Tuning a nanobody against ribosomal protein uL24

A surface that mixes leucines with lysines and glutamates poses an awkward chemical problem. A binder must cover the greasy side chains without stripping water from charges it cannot pair. That was the problem on this stretch of strands and loops of the large ribosomal subunit protein uL24 from Lachnospira eligens.

The target sequence, possibly one domain of the protein: MSAVRIKKGDTVKVIAGKDKGKEGKVLSVNAKNHTALVEGVNMVTKHAKPSAANQQGGILHQEAPIDISNIAYSLKGKETKIGYDFKDGKKVRVAKATGEVID

The starting binder, a 117-residue nanobody: QVQLQESGGGLVQPGGSLRLSCAASGSDFSLMILGWYRQAPGKQRELVAAINRYGGTAYADSVKGRFTISRDNAKNTVYLQMNSLKPEDTAVYYCTADDPLEQEDYWGQGTQVTVSS

The predicted pose of the binder on its target:
């Protein structure tokens, strides 16, 4: 439904849920599912995947998807909404709180 | 479509070495846990080794100290260096990838490793 304005490489702050207050870089975005992977956020413990009967794997850590509604763009540590503007004939993202171009 | 292609299998004498490679296409594998599983005749598939994006590794007890998993994200490739091979290492070896964004597991078609004199 809503367009995703967060992009890979953005610094974001978690604004809801168990990781509230953490900041991290966006590793990937799944716009269809409205989720993102954020470095160091929503870390889960994975056992290496068994075929059918293998239950003795090592413990590995991996980011799990977080809903984009639970993160906000962080500009110098301060969360802001993202808007759009045109500069030199190109669509750019801007921080709505300041008008600053963030592309 | 995500695809995994193993290579490097073959026939080797006990005590020998092989290096398996798995090339991946169709996705960014740098975020995934990559791994190797094997299936010997008459047995179920079992974990051999896995590696996460941070370089953390996990190994089956039966291969610790003999096998080394590594990854080259620039080439979308994961490797398994197998040293001091034993007849019980004979199996089809499968490359795997655990995609955290799509929450999918991908598997290759396998490569045969046979350790026999």
């Amino acid at each position: 439904m809503s367009a995703v304005r967060i992009k890979k490489g953005d610094t974001v702050k978690v604004i809801a849920g168990k990781d509230k207050g953490k900041e991290g870089k966006v590793l990937s975005v799944n716009a269809k599912n409205h989720t993102a992977l954020v470095e160091g956020v929503n870390m889960v413990t994975k056992h290496a995947k068994p075929s059918a009967a293998n239950q003795q794997g090592g413990i590995l850590h991996q980011e799990a998807p977080i809903d984009i509604s639970n993160i906000a763009y962080s500009l110098k540590g301060k969360e802001t909404k993202i808007g759009y503007d045109f500069k030199d004939g190109k669509k750019v993202r801007v921080a709505k709180a300041t008008g600053e171009v963030i592309d | 479509q995500v695809q995994l292609q193993e290579s490097g299998g073959g026939l080797v004498q006990p005590g020998g070495s092989l290096r398996l490679s798995c090339a991946a296409s169709g996705s960014d594998f740098s975020l995934m846990i990559l791994g190797w599983y094997r299936q010997a005749p008459g047995k179920q598939r079992e974990l051999v080794a896995a590696i996460n994006r941070y370089g953390g590794t996990a190994y089956a007890d039966s291969v610790k100290g003999r096998f080394t998993i590594s990854r080259d994200n620039a080439k979308n490739t994961v490797y398994l260096q197998m040293n001091s091979l034993k007849p019980e290492d004979t199996a089809v070896y499968y490359c795997t990838a655990d995609d955290p964004l799509e929450q999918e597991d991908y598997w290759g078609q396998g490569t045969q490793v046979t350790v026999s004199s």

All structures were predicted, and every verdict on binding was computed from them rather than measured. Residues are numbered sequentially along each chain, not by an antibody scheme. A script chose the swaps and made each variant from the incumbent, the best design up to that point. Swapped residues belong to the nanobody, and the residues they touched belong to the target.

The first variant was D98A. In CDR3, Asp98 formed salt bridges with the target's Lys46 and Lys49 and a backbone hydrogen bond to Gln62. I'd call D98A a loser for predicted binding, and it was dropped. The variant could not be placed reliably on the target, probably because a methyl group offers the lysines no countercharge.

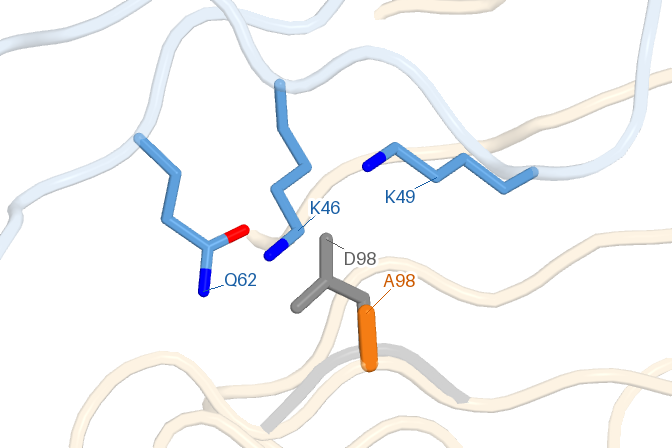
D98A beside the target's Lys46, Lys49 and Gln62, with the old side chain gray, the new one orange and target residues blue. Throughout, dashed lines are the polar contacts of just the one model drawn; only those that persist from model to model count as bonds in the text.

Next came I33E, I51K and D105E together. Ile33 in CDR1 rested against the target's Lys46, Leu60 and Gln62, Ile51 in CDR2 grazed Leu60, and Asp105 in CDR3 paired with Lys49. The swaps yielded a binder predicted to grip far less firmly than the incumbent. No dependable pose emerged. Putting charges beside a leucine may have been costly, though the swaps shared the blame.

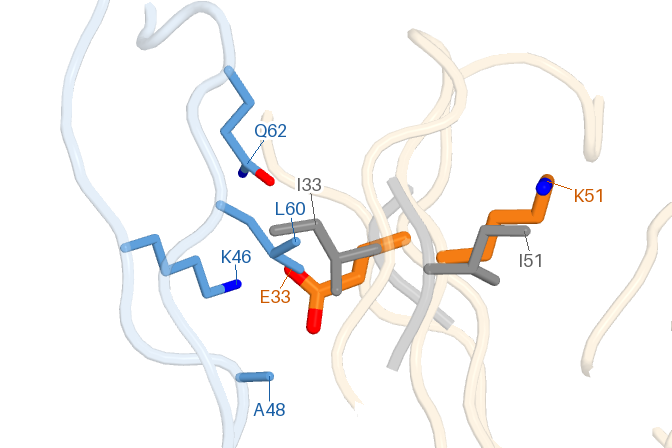
I33E and I51K with the target's Lys46, Ala48, Leu60 and Gln62.

D105E was then tried alone, lengthening the acid that paired with the target's Lys49. This variant was predicted to bind about as tightly as the incumbent and was not kept. Glu105 made no lasting contact, and the nanobody's Tyr37 also let go of Lys49. Those contacts seemed dispensable, which pointed to the isoleucine swaps as the previous variant's trouble.

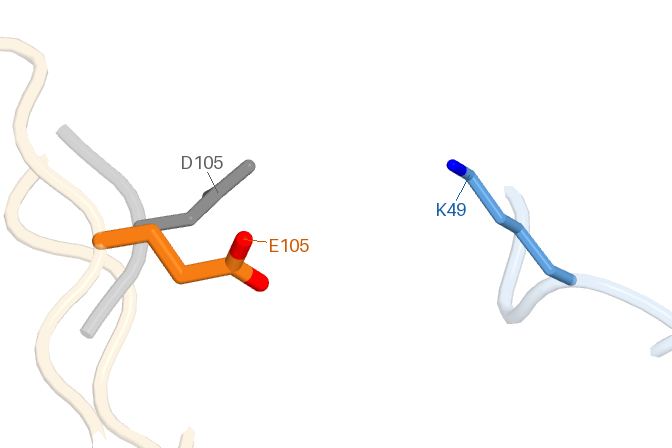
D105E near the target's Lys49.

A58L and P100N followed. Ala58 in CDR2 lay against the target's Gly58 and Leu60, and Pro100 in CDR3 against Leu37 and Gln62. When assessed, the variant was predicted to bind far less strongly, and its position on the target was uncertain. Leucine may have crowded a close fit, or asparagine may have loosened a loop that proline had stiffened.

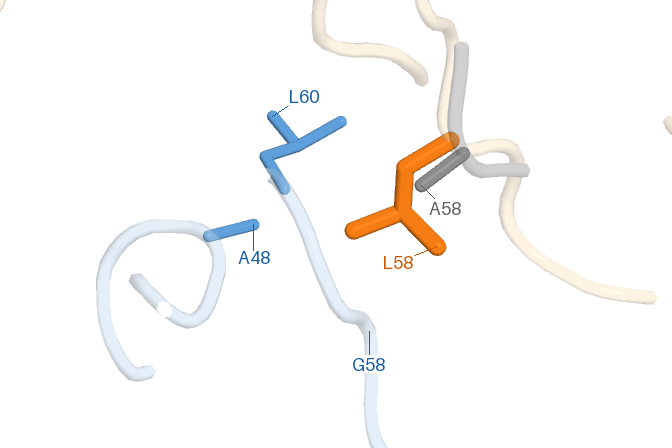
A58L with the target's Ala48, Gly58 and Leu60.

R53F replaced a CDR2 arginine that leaned on the target's Leu27 and formed salt bridges with Glu39 and Glu63. Predicted binding was greatly diminished, and the starting design remained the incumbent. The model found no convincing pose. A phenyl ring could suit the leucine, but it probably left the glutamates without a polar partner.

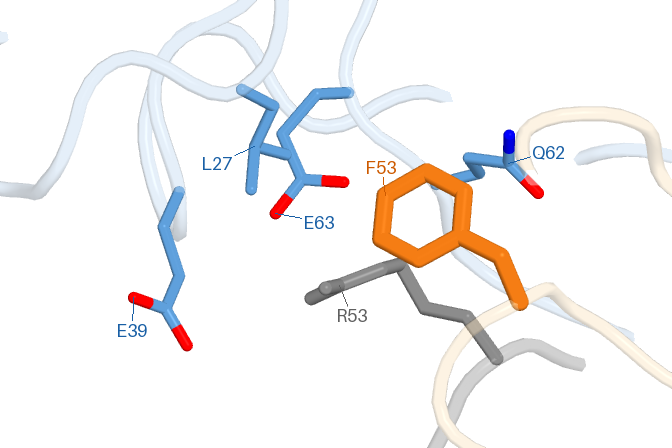
R53F among the target's Leu27, Glu39, Gln62 and Glu63.

The next variant combined D28T, Y54W and L101F. Asp28 in CDR1 paired with the target's Lys8, Tyr54 in CDR2 hydrogen-bonded to Glu63, and Leu101 in CDR3 touched Asn30 and Leu37. I'd call the trio neutral for predicted binding, and it was set aside. Phe101 spread over the target's Ser28, Val29, Asn30, Ala36, Leu37 and Pro65, and Trp54 lay against Met43 and Glu63. However, the hydrogen bond to Glu63 vanished, as did the salt bridges to Lys8 and Lys49. Gains and losses may have cancelled.

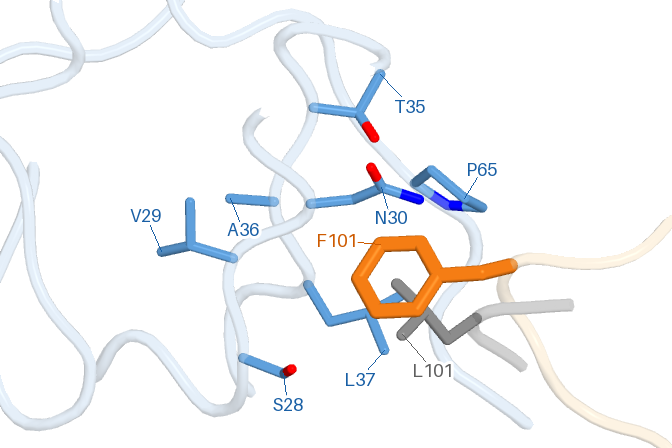
L101F with the target's Ser28, Val29, Asn30, Leu37 and Pro65.

L101F was also paired with R53Q, changing the leucine by the target's Asn30 and Leu37 and the arginine by Leu27, Glu39 and Glu63. This yielded a binder expected to grip more firmly, and it became the incumbent. Phe101 again covered a broad patch, while Gln53 met Gln62 and hydrogen-bonded to Glu63. The nanobody's Leu31 gained a backbone hydrogen bond to the target's Gln62. The ring's wider coverage was a plausible cause, although neither swap was tested alone.

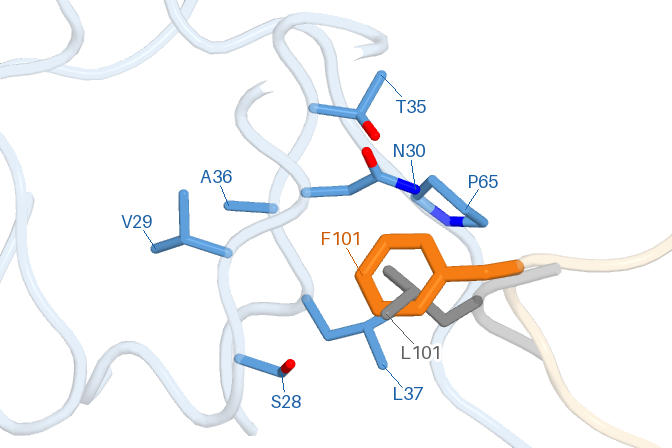
L101F against the target's Ser28, Asn30, Ala36, Leu37 and Pro65.

T57E altered a CDR2 threonine that only brushed the target's Leu60. The variant was modelled as binding about as tightly as the incumbent and was not adopted. Glu57 stayed equally peripheral, so its charge could presumably remain in water. The backbone hydrogen bond from the nanobody's Leu31 disappeared at no evident cost.

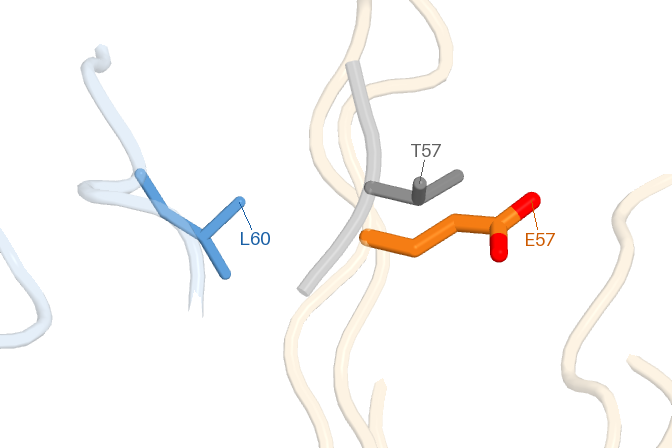
T57E near the target's Leu60.

L31Y came next. In CDR1, Leu31 touched the target's Leu27 and Leu37, and its backbone bonded to Gln62. On assessment, the variant was predicted to bind more strongly, and it took over as incumbent. Tyr31 gave up the backbone bond but kept both leucines and reached Ser28, while the nanobody's Tyr54 gained contact with the target's Glu39. The larger ring probably covered this nonpolar strand surface more fully.

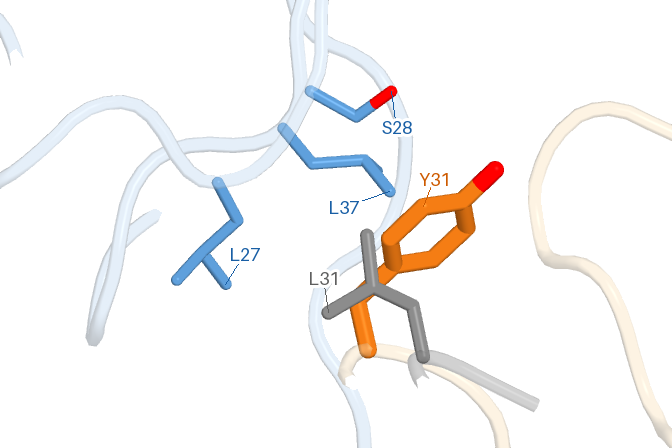
L31Y with the target's Leu27, Ser28 and Leu37.

A50F enlarged a CDR2 alanine that skimmed the target's Ala48 and Leu60. Predicted binding was diminished, so the swap was discarded. Phe50 pressed against Ala48, Gly58 and Leu60, but the nanobody's Tyr31 lost the target's Leu27, and its Tyr37 lost Pro50. The added bulk may have nudged the nanobody out of its seat despite making new contacts.

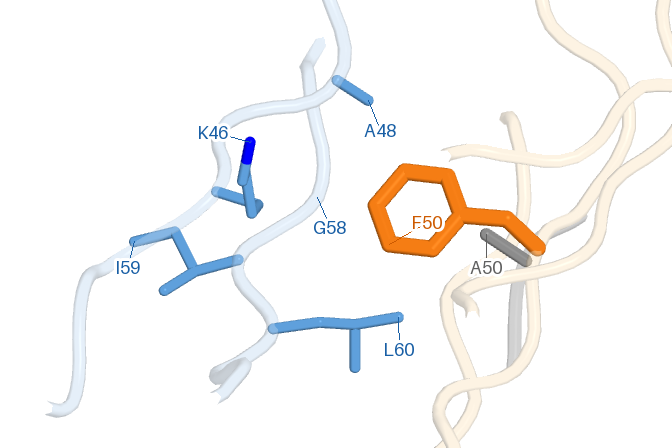
A50F with the target's Lys46, Ala48, Gly58, Ile59 and Leu60.

Y31F removed the hydroxyl from the ring lying on the target's Leu27, Ser28 and Leu37. I'd call Y31F neutral for predicted binding, and tyrosine stayed. Phe31 held Ser28 and Leu37, suggesting that the ring mattered more than its hydroxyl. The contacts with the target's Leu27 and Pro50 lapsed here too, so their loss alone hardly explained the A50F result.

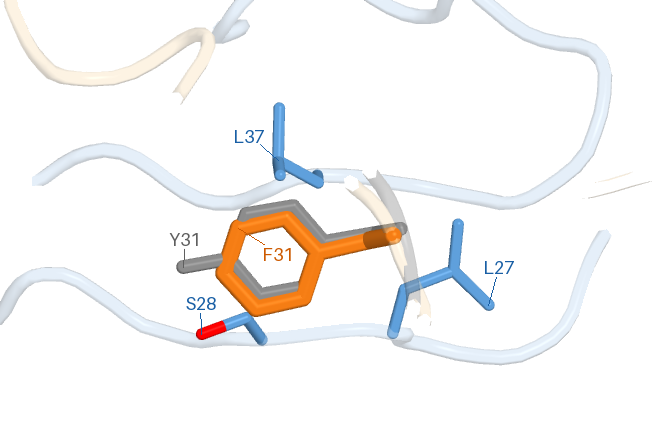
Y31F with the target's Leu27, Ser28 and Leu37.

Q53R, T57V and Q103R arrived together. Gln53 touched the target's Gln62 and bonded to Glu63, Thr57 grazed Leu60, and Gln103 in CDR3 had no regular partner. They yielded a binder predicted to grip more firmly, and all were carried forward in the new incumbent. The restored Arg53 regained Leu27 and the salt bridge with Glu39, while Val57 and Arg103 added no contacts and the nanobody's Tyr37 released the target's Lys49. The recovered charge pair was the most visible explanation, though it was not isolated.

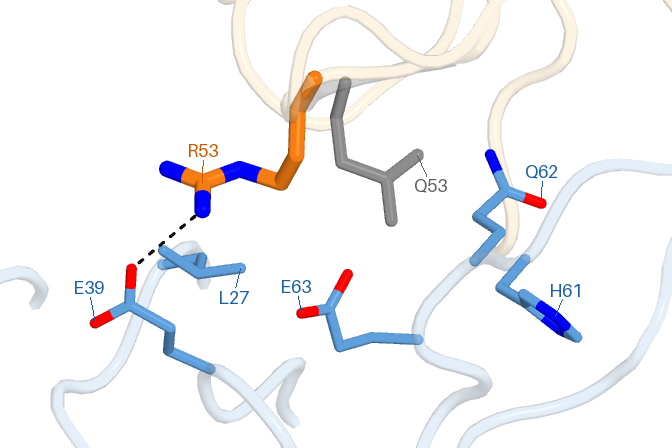
Q53R with the target's Leu27, Glu39, His61, Gln62 and Glu63.

The next variant carried N52G, P100T and F101L. Asn52 in CDR2 hydrogen-bonded to the backbone of the target's His61, Pro100 sat on Leu37 and Gln62, and Phe101 covered Ser28 through Asn30, Thr35 through Leu37, and Pro65. It was predicted to bind far less tightly than the incumbent, and no trustworthy pose was found. Losing the amide, the proline's rigidity or the aromatic ring could each have contributed.

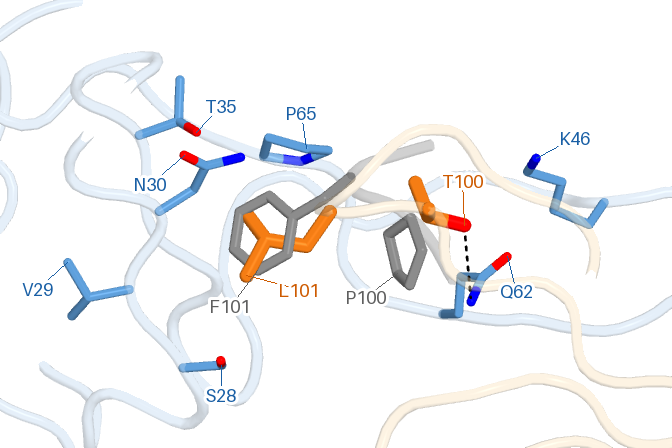
F101L and P100T with the target's Ser28, Val29, Asn30, Lys46, Gln62 and Pro65.

Y31T and D98W changed the ring on the target's Leu27, Ser28 and Leu37 and the acid that engaged Lys46 and Gln62. Once assessed, this variant was expected to bind far less strongly. Thr31 kept Leu37 and made a backbone bond to Gln62, while Trp98 lay against Lys46 without balancing its charge. The nanobody's Pro100 also slipped off Gln62. The damage fitted the earlier results at both positions, but could not be divided between them.

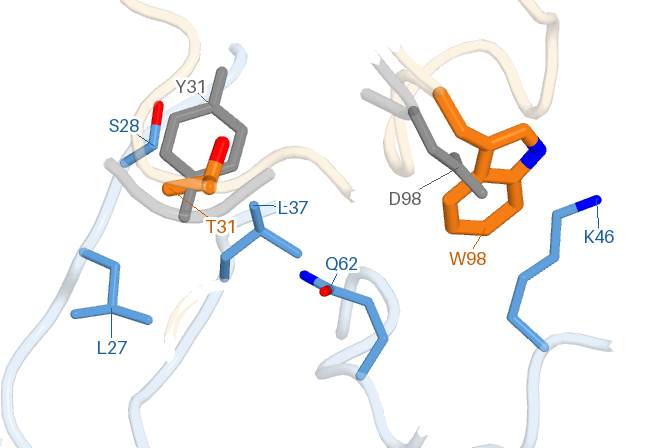
Y31T and D98W with the target's Leu27, Ser28, Leu37, Lys46 and Gln62.

P100M and F101L replaced the proline on the target's Leu37 and Gln62 and the neighboring ring on the patch around Asn30. Computed binding was greatly diminished. Leu101 reached the same residues as phenylalanine had, and the nanobody's Glu102 gained a hydrogen bond to the target's Asn30. Met100, however, left Leu37 for Lys46, Gln62 and Ala64, and the nanobody's Asp98 lost its backbone bond to Gln62. This hinted that proline held CDR3 in shape, though leucine may also have fitted less snugly.

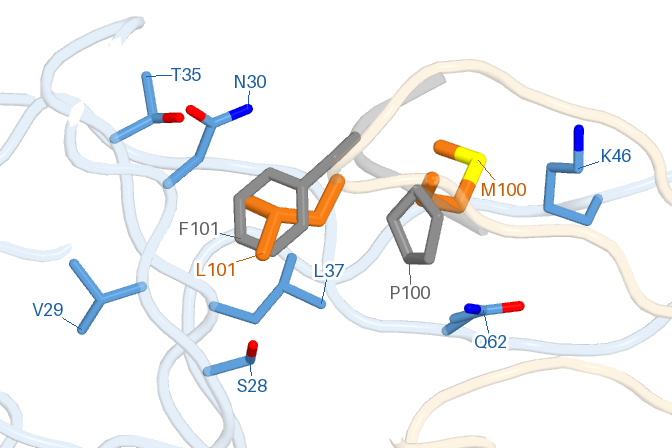
F101L and P100M with the target's Ser28, Asn30, Leu37, Lys46 and Gln62.

A58S added a hydroxyl to the alanine lying against the target's Gly58 and Leu60. I'd call it neutral for predicted binding, and alanine was retained. Ser58 kept both contacts and hydrogen-bonded to the backbone of Gly58. The new bond perhaps only repaid the cost of taking the hydroxyl out of water.

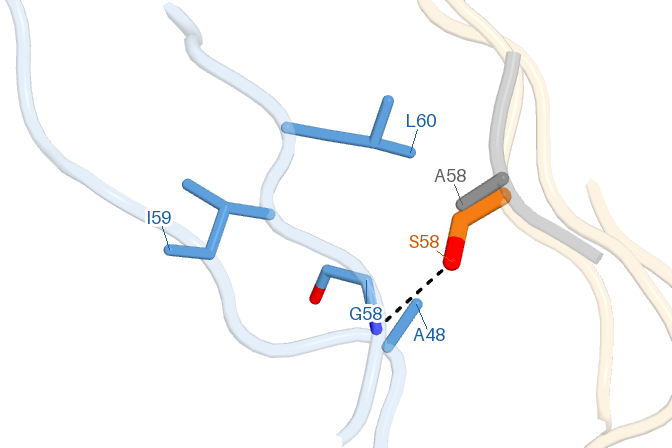
A58S with the target's Ala48, Gly58, Ile59 and Leu60.

D28W and I33T replaced the acid paired with the target's Lys8 and the isoleucine set against Lys46, Leu60 and Gln62. They yielded a binder predicted to grip far less firmly. Trp28 found no stable partner, and Thr33 scarcely reached Leu60 and Gln62. Since an earlier variant had lost the Lys8 salt bridge with no net penalty, the lost nonpolar bulk at position 33 was the likelier cause.

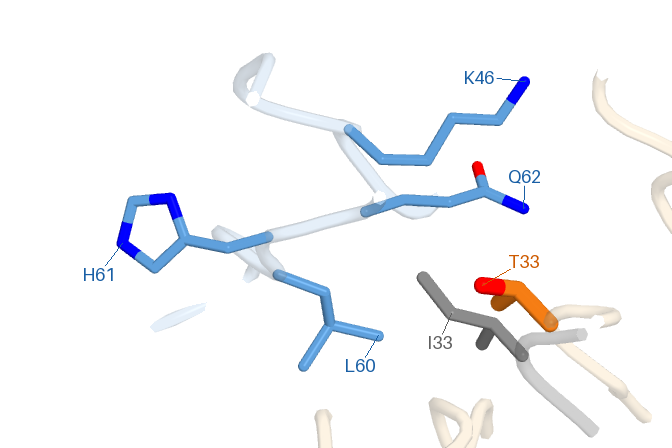
I33T with the target's Lys46, Leu60, His61 and Gln62.

A50D, N52S and R53Y all fell in CDR2. Ala50 grazed the target's Leu60, Asn52 bonded to the backbone of His61, and Arg53 engaged Leu27 and Glu39. The variant was predicted to bind far less tightly than the incumbent and could not be positioned with confidence. An aromatic residue at 53 echoed R53F, but the shortened side chain at 52 and the new charge near Leu60 were also suspects.

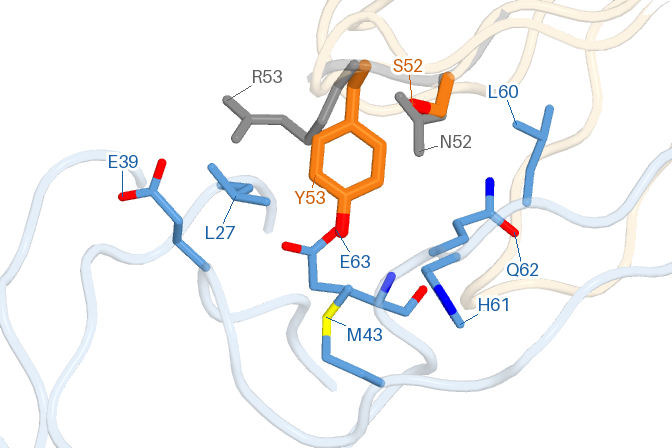
R53Y and N52S, laid onto the earlier design's pose, with the target's Leu27, Glu39, Leu60, His61 and Glu63.

I51Y, Y54H and D105N were tested together. Ile51 brushed the target's Leu60, Tyr54 lay against and bonded to Glu63, and Asp105 by now had no steady partner. The assessment predicted that this variant would bind less strongly, and it was dropped. The new residues largely reproduced the old contacts, and only the touch between the nanobody's framework Leu47 and the target's Ala48 was lost. The contacts did little to explain the decline.

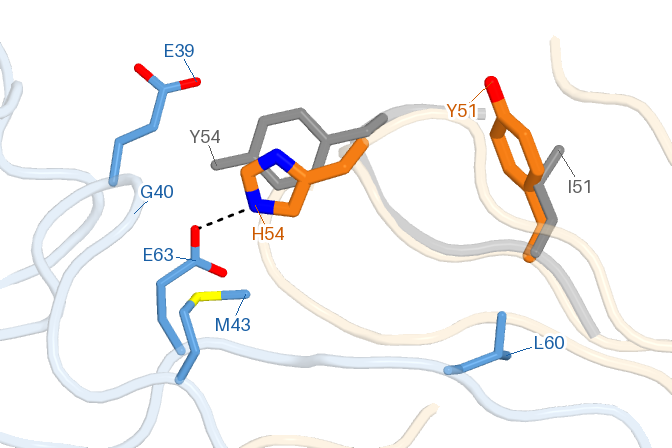
Y54H and I51Y with the target's Glu39, Gly40, Met43, Leu60 and Glu63.

The best design overall was therefore the incumbent formed by Q53R, T57V and Q103R. It differed from the start by L31Y, T57V, L101F and Q103R, with arginine back at 53. Its interface was modelled with confidence, and it was predicted to bind far better than the starting nanobody.

The final sequence: QVQLQESGGGLVQPGGSLRLSCAASGSDFSYMILGWYRQAPGKQRELVAAINRYGGVAYADSVKGRFTISRDNAKNTVYLQMNSLKPEDTAVYYCTADDPFEREDYWGQGTQVTVSS

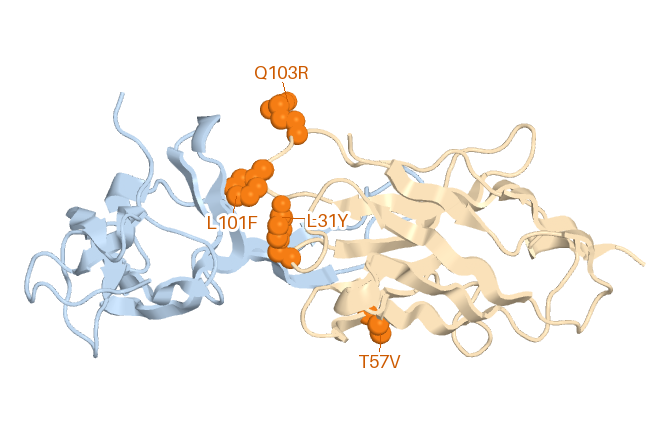
The whole final complex, with the target pale blue, the nanobody pale orange and the side chains that differ from the start as orange spheres.

Against this target, the predictions favored aromatic cover over the strands around its Leu27 and Leu37: tyrosine or phenylalanine at nanobody position 31 and, on less direct evidence, phenylalanine at 101. They favored polar partners for the target's charges, with Asp98 facing Lys46 and Arg53 facing Glu39, although glutamine at 53 was workable. They also favored keeping Ile33 against the target's Leu60, Asn52 on the backbone of His61, Tyr54 at Glu63 and Pro100 against Leu37 and Gln62, though these were only changed alongside other swaps. Small side chains suited nanobody positions 50 and 58, while 57 and 105 tolerated change.

The predictions argued against an aromatic ring at 53, bulk at 50 and removal of the acid at 98, and more tentatively against a polar residue at 33 or any replacement of Pro100.